Target, a 5'-nucleotidase from Megamonas: MKAGNSEFMLKAVIFDFDGTIGDTLKLVIESIREAVSPFMDRELSDDEIADTFGPIEEGSILKFVDEKDYEEACKLLYDAYARLHKEITPKPFTGVVDLIKYLKSKNLIVILATGKGAKTCEISLKQYQMENLFDKIKTGSIKGGIKPQMMQEVIDEYKLSADEVIYIGDAPTDIDAARQVGVKIASVLYGTRIEEEAVKAKNPDAICYSIEDVKKYLTSLI

Starting binder, a 63-residue miniprotein: SIAEELREYLEESLVYLRAALAQAQEQLARGEGLPPATTREIIARYKAQIADSEGLLAKLKRN

Predicted complex (target, then binder):
């Protein structure tokens, strides 16, 4: 019966990282704070730091420090990120690794596509022991580009149509990116940064309050 | 260097962003694609991302 239904056949799932794989908002904020504090003469609020997010963490550093201090601040960022990861979010969201394994057991292509810089992403994947779990990893780097570009590249590389692909992310801006490309989006609301009303207003294809909600929805598309 | 990698990333992403902005503006002008309110939000977001990236590039000084 499923083999005869060619109108609706999910083939690829693209996961965001921050707020989707791991509860990493506090980690990112505190790592940037530690990286830039030696070069500043005031304390930064969480909101000031969060407002610098995008394009990548290294871009946030440059918004606080002068060019002469940038390389040193980034090295401090990487050291703080690796150390604080163990304290703040040592494990991914419960159930996400099992979900990815389940999707792969259903012959789905599973991709990580994140706005994180390549170095911080590498640190997180090592911390979570997820280095080898994805069929493809795309980061905010020259090789990876930006999220709408990443989504289109998945479609092109795997020779899919947009309606065979879904993006899993927590940010309202992910909905805009998915709509630009024409891929489905399931928005997740189980992390620390909850923008529920903004997400609802953009009418994603699904809203998931748990990893189990994600699994149920994705299974309905197989 | 870390600075050089950021400059290269920003330059490549700006190529994409400028093309995407132009496409969204044309779609809005022709009344095609997504609803106009959604397209205007996307245009505003691309403009902000371009301005941020250009600002960061200016700080990195090209030599």
């Amino acid at each position: 019966m499923k083999a005869g239904n060619s109108e609706f056949m999910l083939k690829a799932v693209i996961f965001d990282f921050d707020g989707t794989i791991g509860d990493t908002l506090k980690l990112v904020i505190e790592s940037i704070r530690e990286a830039v504090s030696p070069f500043m003469d005031r304390e930064l609020s969480d909101d000031e730091i969060a407002d610098t997010f995008g394009p990548i963490e290294e871009g946030s550093i440059l918004k606080f420090v002068d060019e002469k201090d940038y390389e040193e601040a980034c090295k401090l960022l990487y050291d703080a990120y690796a150390r604080l990861h163990k304290e703040i979010t040592p494990k991914p969201f419960t159930g996400v690794v099992d979900l990815i394994k389940y999707l792969k057991s259903k012959n789905l292509i599973v991709i990580l596509a994140t706005g994180k810089g390549a170095k911080t992403c590498e640190i997180s994947l090592k911390q979570y022991q997820m280095e080898n779990l994805f069929d493809k990893i795309k980061t905010g780097s020259i090789k990876g580009g930006i999220k709408p570009q990443m989504m289109q590249e998945v479609i092109d590389e795997y020779k899919l149509s947009a309606d065979e692909v879904i993006y899993i992310g927590d940010a309202p801006t992910d909905i805009d990116a998915a709509r630009q490309v024409g891929v489905k989006i399931a928005s997740v609301l189980y992390g620390t940064r909850i923008e529920e009303e903004a997400v609802k207003a953009k009418n994603p294809d699904a809203i998931c309050y748990s990893i189990e909600d994600v699994k149920k929805y994705l299974t309905s598309l197989i | 260097s870390i600075a050089e990698e950021l400059r290269e990333y920003l330059e490549e992403s700006l190529v994409y962003l400028r093309a995407a902005l132009a496409q969204a503006q044309e779609q809005l002008a022709r009344g095609e694609g997504l609803p106009p309110a959604t397209t205007r939000e996307i245009i505003a977001r691309y403009k902000a991302q371009i301005a941020d990236s250009e600002g960061l590039l200016a700080k990195l000084k090209r030599n």

The binder laid two helices across a broad site. At one end, its Ile2, Leu6, Leu56 and Leu60 covered a largely nonpolar patch around target Pro55, Ile56, Leu62 and Tyr70. In the middle, its Tyr9, Glu12 and Tyr16 met a glycine-rich stretch from target Gly140 to Ile146. At the other end, helix 2 faced the more polar target residues Asp176, Gln180 and Lys202. All structures and binding effects described here were predicted rather than measured, and may be mistaken.

## Design 1: Tyr9Phe and Leu56Phe

Substituting Tyr9Phe and Leu56Phe in the starting binder was predicted to impair binding severely. Tyr9 had lain between target Pro55, Ile56 and the glycine-rich stretch, hydrogen-bonding to the Gly145 backbone, while binder Leu56 had rested against target Pro55, Leu62 and Lys63. The variant could not be placed reliably, so either the missing hydroxyl or the added bulk could have been responsible. The starting binder remained the working design.

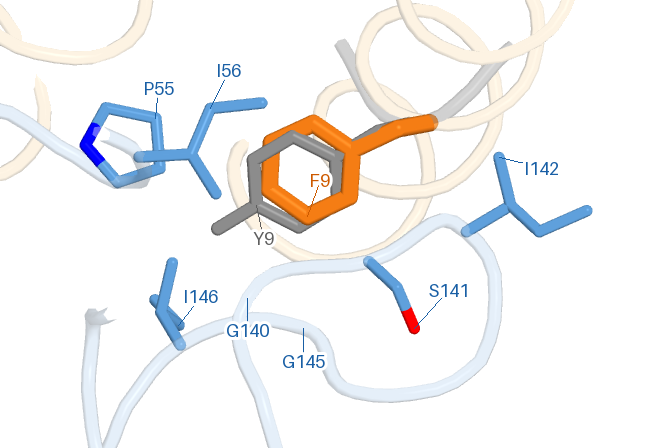
Tyr9Phe near target Pro55, Ile56 and Gly145, with the old side chain gray, the new one orange and target residues blue. These views use one predicted model apiece and draw its polar contacts as dashes; the description keeps to bonds found in a majority of the models.

## Design 2: Ile2Thr and Leu34Ile

With Ile2Thr and Leu34Ile, the modelled interface deteriorated. Thr2 stayed against target Tyr70 and Cys74 and added a hydrogen bond to Glu71. In the binder's loop, however, Ile34 only grazed target Arg179, which leucine had covered, and Tyr9 lost its hold on target Gly145. These losses may have outweighed the new bond, and neither substitution was kept.

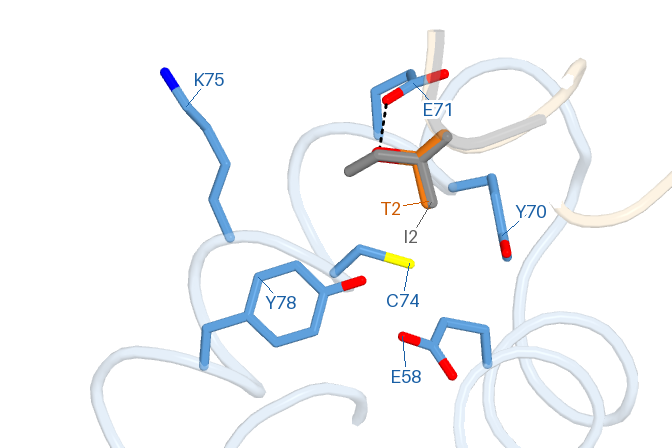
Ile2Thr beside target Tyr70, Glu71 and Cys74.

## Design 3: Ala24Met and Glu41Asp

Ala24Met and Glu41Asp together were predicted to improve binding. Methionine reached from helix 1 to target Gln180, where alanine had made no lasting contact. On helix 2, Asp41 preserved the salt bridge to target Lys202 but no longer sat close to Asp176, plausibly easing repulsion between the acids. This became the working design.

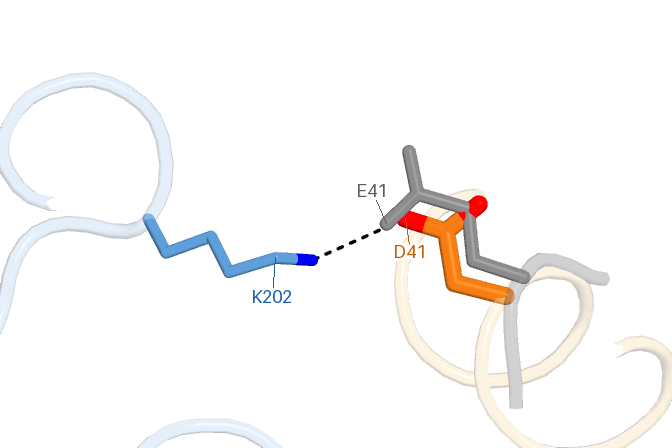
Glu41Asp beside target Lys202.

## Design 4: Ile2Leu, Ser13Asn and Thr38Trp

The design carrying Ile2Leu, Ser13Asn and Thr38Trp was expected to be a stronger binder. Thr38 had scarcely reached target Asp176, whereas tryptophan hydrogen-bonded to it and lay against Ile175, Arg179 and Lys202. An indole suits such a surface, offering an NH to the acid and a broad face to aliphatic side chains. Leu2 retained only target Glu71, Asn13 made glancing contacts, and Tyr9 lost its bond to target Gly145. Trp38 therefore seemed the likeliest contributor, though it was not tested alone. All three were carried forward.

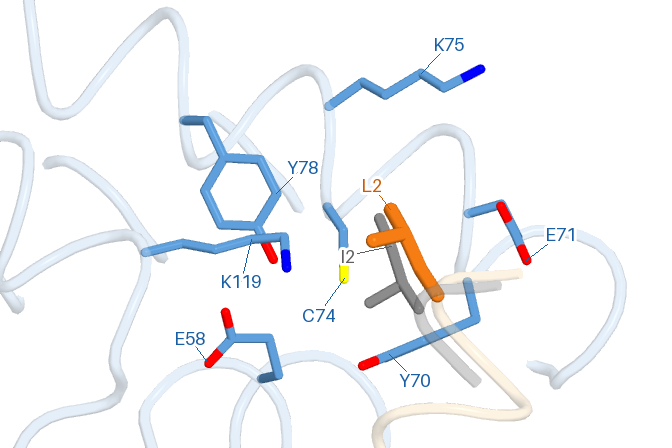
Ile2Leu near target Tyr70, Glu71 and Cys74.

## Design 5: Leu34Met and Tyr46Phe

After Leu34Met and Tyr46Phe, the modelled interface deteriorated sharply. Met34 still met target Arg179, and Phe46 still met target Gln180, but without tyrosine's hydrogen bond. Binder Met24 also lost Gln180, and Trp38 lost target Ile175. The hydroxyl may have helped organize this end of the interface, although an effect of methionine could not be excluded. The pair was dropped.

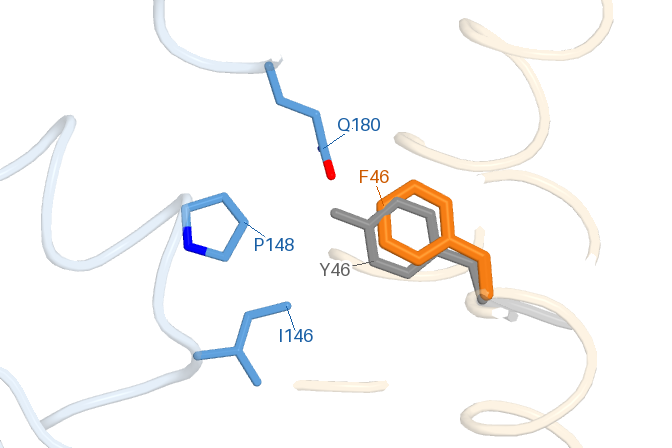
Tyr46Phe near target Ile146, Pro148 and Gln180.

## Design 6: Leu2Met and Tyr46Asp

Combining Leu2Met with Tyr46Asp was predicted to impair binding. Met2 spread across target Tyr70, Glu71 and Lys75, but Asp46 made no persistent contact. Aspartate was probably too short to replace either the ring or the hydroxyl against target Gln180. The working design was unchanged.

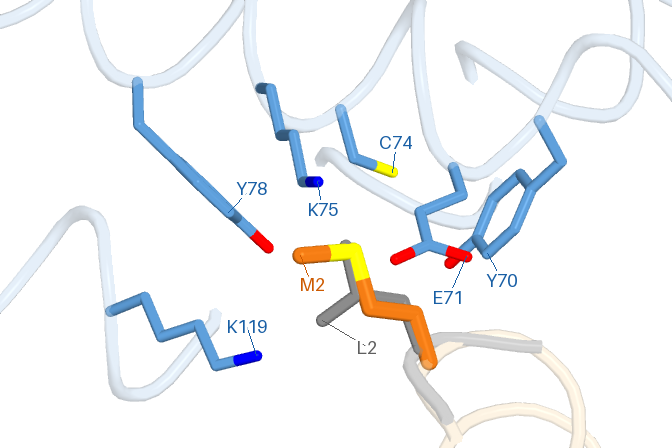
Leu2Met beside target Tyr70, Glu71 and Lys75.

## Design 7: Tyr9Glu and Arg45Gln

Tyr9Glu and Arg45Gln gave what was expected to be a much weaker binder. Glu9 touched only target Ile142, abandoning the tyrosine's seat on Pro55, Ile56, Gly140 and Ser141, and the binder shifted. Gln45 exchanged a salt bridge with target Asp176 for a hydrogen bond. Losing aromatic packing and charge pairing could both have mattered, and neither substitution was retained.

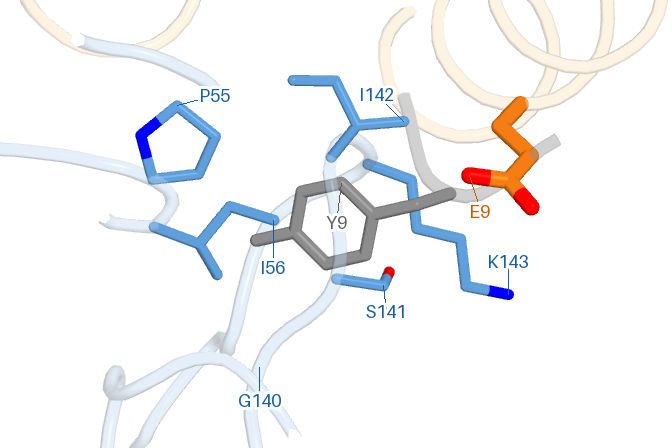
Tyr9Glu near target Pro55, Ile56 and Ile142.

## Design 8: Leu2Ile, Asn13Ser and Trp38Glu

The reversions Leu2Ile and Asn13Ser, joined by Trp38Glu, were predicted to impair binding greatly. Ile2 recovered target Tyr70 and Cys74, and Ser13 remained peripheral. Glu38 formed a salt bridge with target Arg179, but gave up the indole's packing and brought negative charge close to Asp176, apparently a poor trade. The design was set aside.

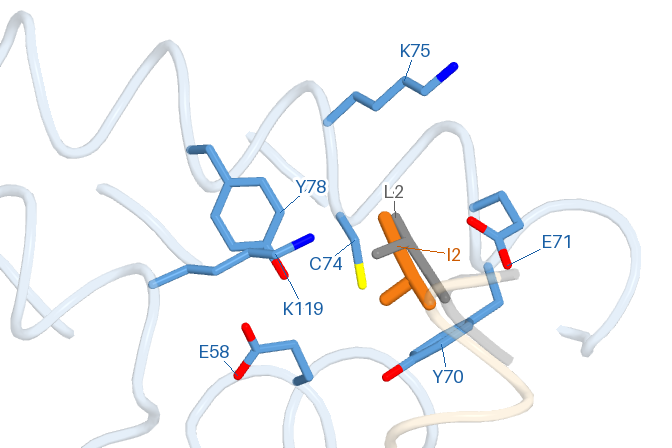
Leu2Ile near target Tyr70, Glu71 and Cys74.

## Design 9: Ala3Leu, Tyr9Ser and Trp38Asn

With Ala3Leu, Tyr9Ser and Trp38Asn, the modelled interface deteriorated markedly. Leu3 added contact with target Glu67, but Ser9 offered only a hydrogen bond to the target's Gly140 backbone, and Asn38 found no stable partner. Small polar groups seemed unable to replace the aromatic surfaces, and the working design stood.

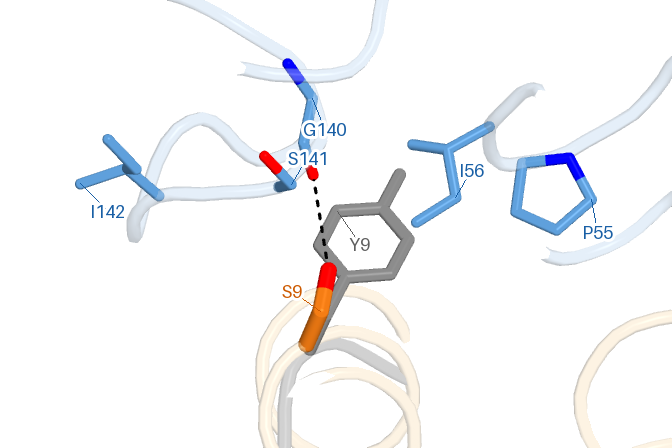
Tyr9Ser near target Pro55, Ile56 and Gly140.

## Design 10: Leu56Lys and Leu60Ala

Leu56Lys and Leu60Ala, both in helix 2, were expected to make a far weaker binder. Between them, the leucines had covered target Pro55, Leu62, Lys63 and Glu67. No dependable binding arrangement emerged for the variant. Charging one side chain and shortening the other probably disrupted the nonpolar cover over target Leu62, and both leucines were kept.

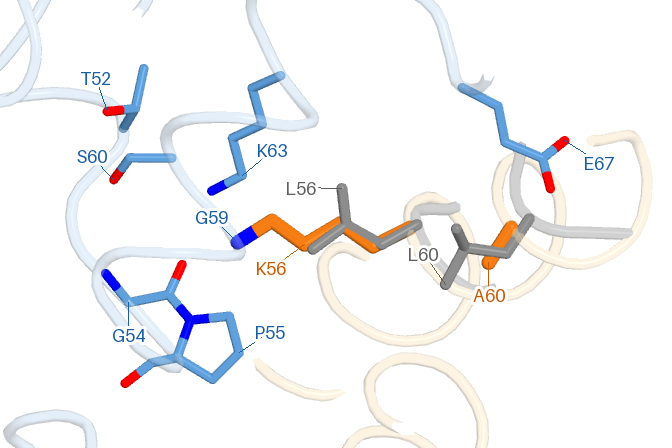
Leu56Lys and Leu60Ala, overlaid on the earlier design's pose, near target Pro55, Gly59, Lys63 and Glu67.

## Design 11: Glu8Leu and Glu12Asp

With Glu8Leu and Glu12Asp in helix 1, the modelled interface improved. Leu8 settled against target Ile142, which glutamate had only brushed, and binder Tyr9 joined it there. Asp12 kept its contact with Ile142 and also reached target Lys143, hydrogen-bonding to its backbone. The pair appeared to suit a loop presenting both a hydrophobic side chain and accessible backbone, and entered the working design.

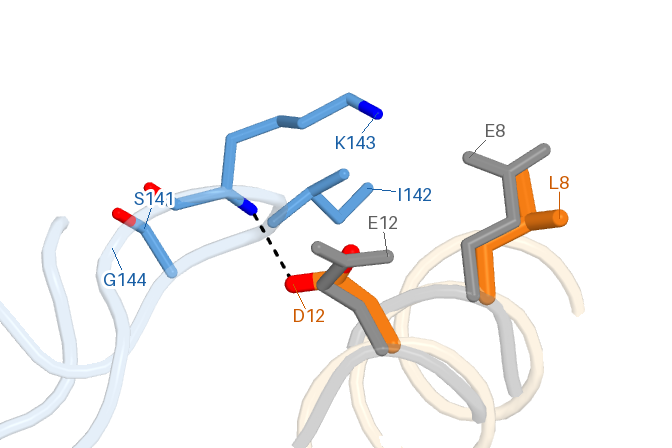
Glu12Asp and Glu8Leu beside target Ser141, Ile142, Lys143 and Gly144.

## Design 12: Leu8Val and Met24Tyr

Introducing Leu8Val and Met24Tyr was predicted to impair binding severely. The variant's position on the target was uncertain, leaving the cause open. Valine may have been too short for target Ile142, or tyrosine too bulky and rigid to replace methionine against target Gln180. Neither was adopted.

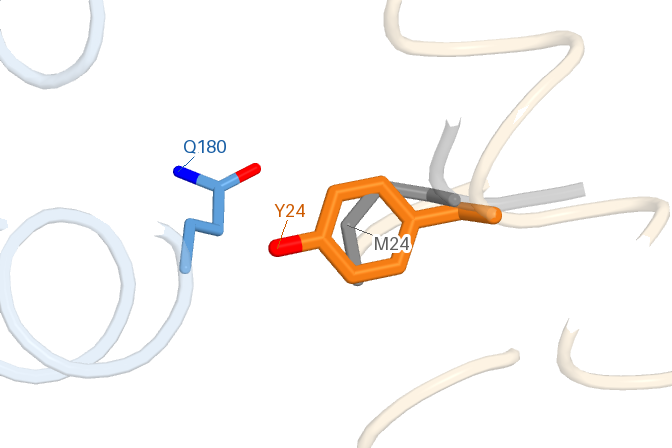
Met24Tyr beside target Gln180.

## Design 13: Leu6Trp and Leu17Phe

The Leu6Trp and Leu17Phe design was expected to be a much weaker binder. Trp6 kept leucine's target partners, added Pro55 and Gly59, and hydrogen-bonded to Tyr70, while Phe17 stayed on target Ile146. These contacts did not explain the decline. Elsewhere, binder Glu5 lost a salt bridge to target Lys119 and Leu8 left target Ile142, suggesting that the extra bulk disturbed the seating of helix 1. The pair was discarded.

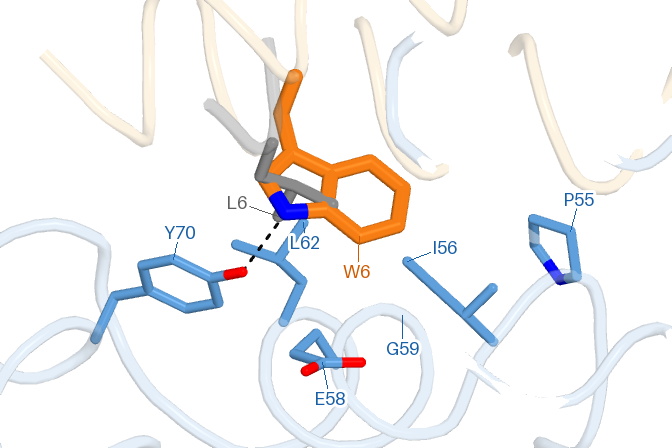
Leu6Trp among target Pro55, Ile56, Leu62 and Tyr70.

## Design 14: Leu2Arg, Tyr9Ile and Leu56Val

Together, Leu2Arg, Tyr9Ile and Leu56Val were predicted to impair binding greatly. Without a trustworthy model of the complex, any pairing of Arg2 with target Glu71 remained speculative. The smaller, β-branched residues may have failed to replace tyrosine against target Pro55 and Ile56, and leucine against target Leu62. The working design was retained.

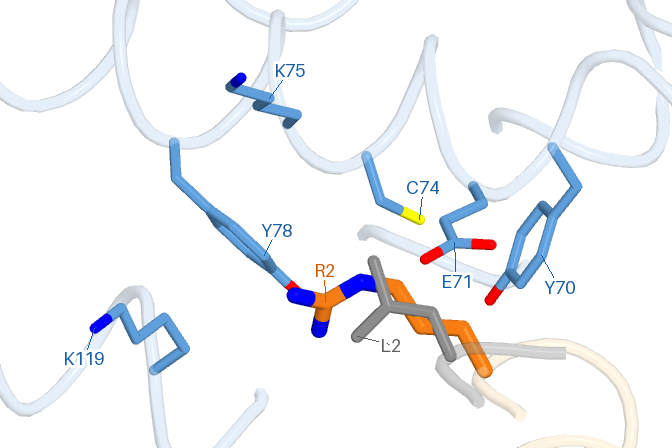
Leu2Arg near target Tyr70, Glu71 and Lys75.

## Design 15: Leu2Ile and Trp38Thr

When Leu2Ile and Trp38Thr restored two starting residues, the modelled interface deteriorated. Ile2 regained target Tyr70, Cys74 and a backbone hydrogen bond to Glu71, whereas Thr38 hardly touched target Asp176. Since position 2 gained contacts, the result supported the inference that tryptophan mattered at position 38. The reversions were not kept.

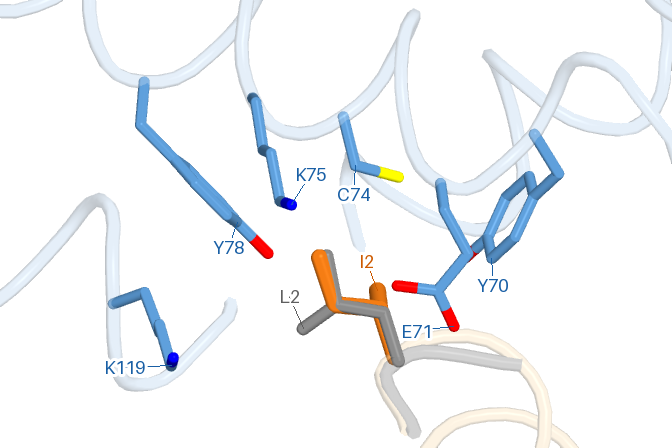
Leu2Ile beside target Tyr70, Glu71 and Cys74.

## What the target asked of a binder

Design 11 was the best overall, with a confidently modelled interface, and was expected to be a far stronger binder than the start. It carried Ile2Leu, Glu8Leu, Glu12Asp, Ser13Asn, Ala24Met, Thr38Trp and Glu41Asp.

Its sequence: SLAEELRLYLEDNLVYLRAALAQMQEQLARGEGLPPAWTRDIIARYKAQIADSEGLLAKLKRN

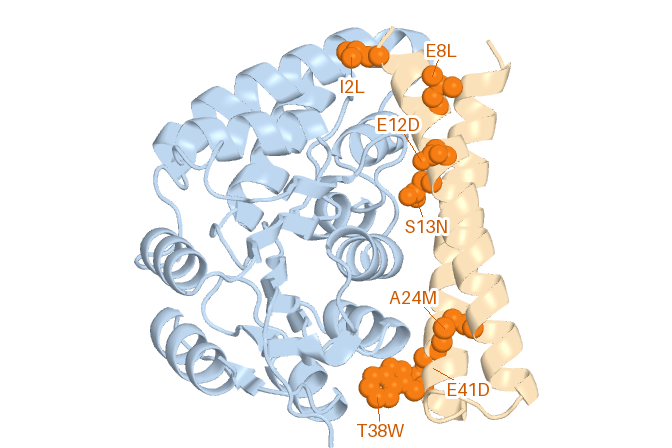
The final complex, with the target pale blue, the binder pale orange and side chains that differ from the start as orange spheres.

Because substitutions always came in groups, individual preferences were inferred. The predictions favored aromatic residues spread along the binder: Tyr9 between target Pro55 and the glycine-rich stretch, Trp38 against target Ile175, Asp176 and Arg179, and Tyr46 hydrogen-bonded to target Gln180. They favored leucines at binder positions 6, 56 and 60 around target Leu62, another at position 8 against target Ile142, and flexible methionine at position 24. Among charged residues, they preferred Arg45 opposite target Asp176 and short acids at binder positions 12 and 41.

The predictions disfavored designs that shrank the aromatic anchors, removed the tyrosine hydroxyls, placed an acid near target Asp176, or made the interface leucines charged, smaller or bulkier. Extra contacts at binder positions 2 and 3 did not make up for such losses.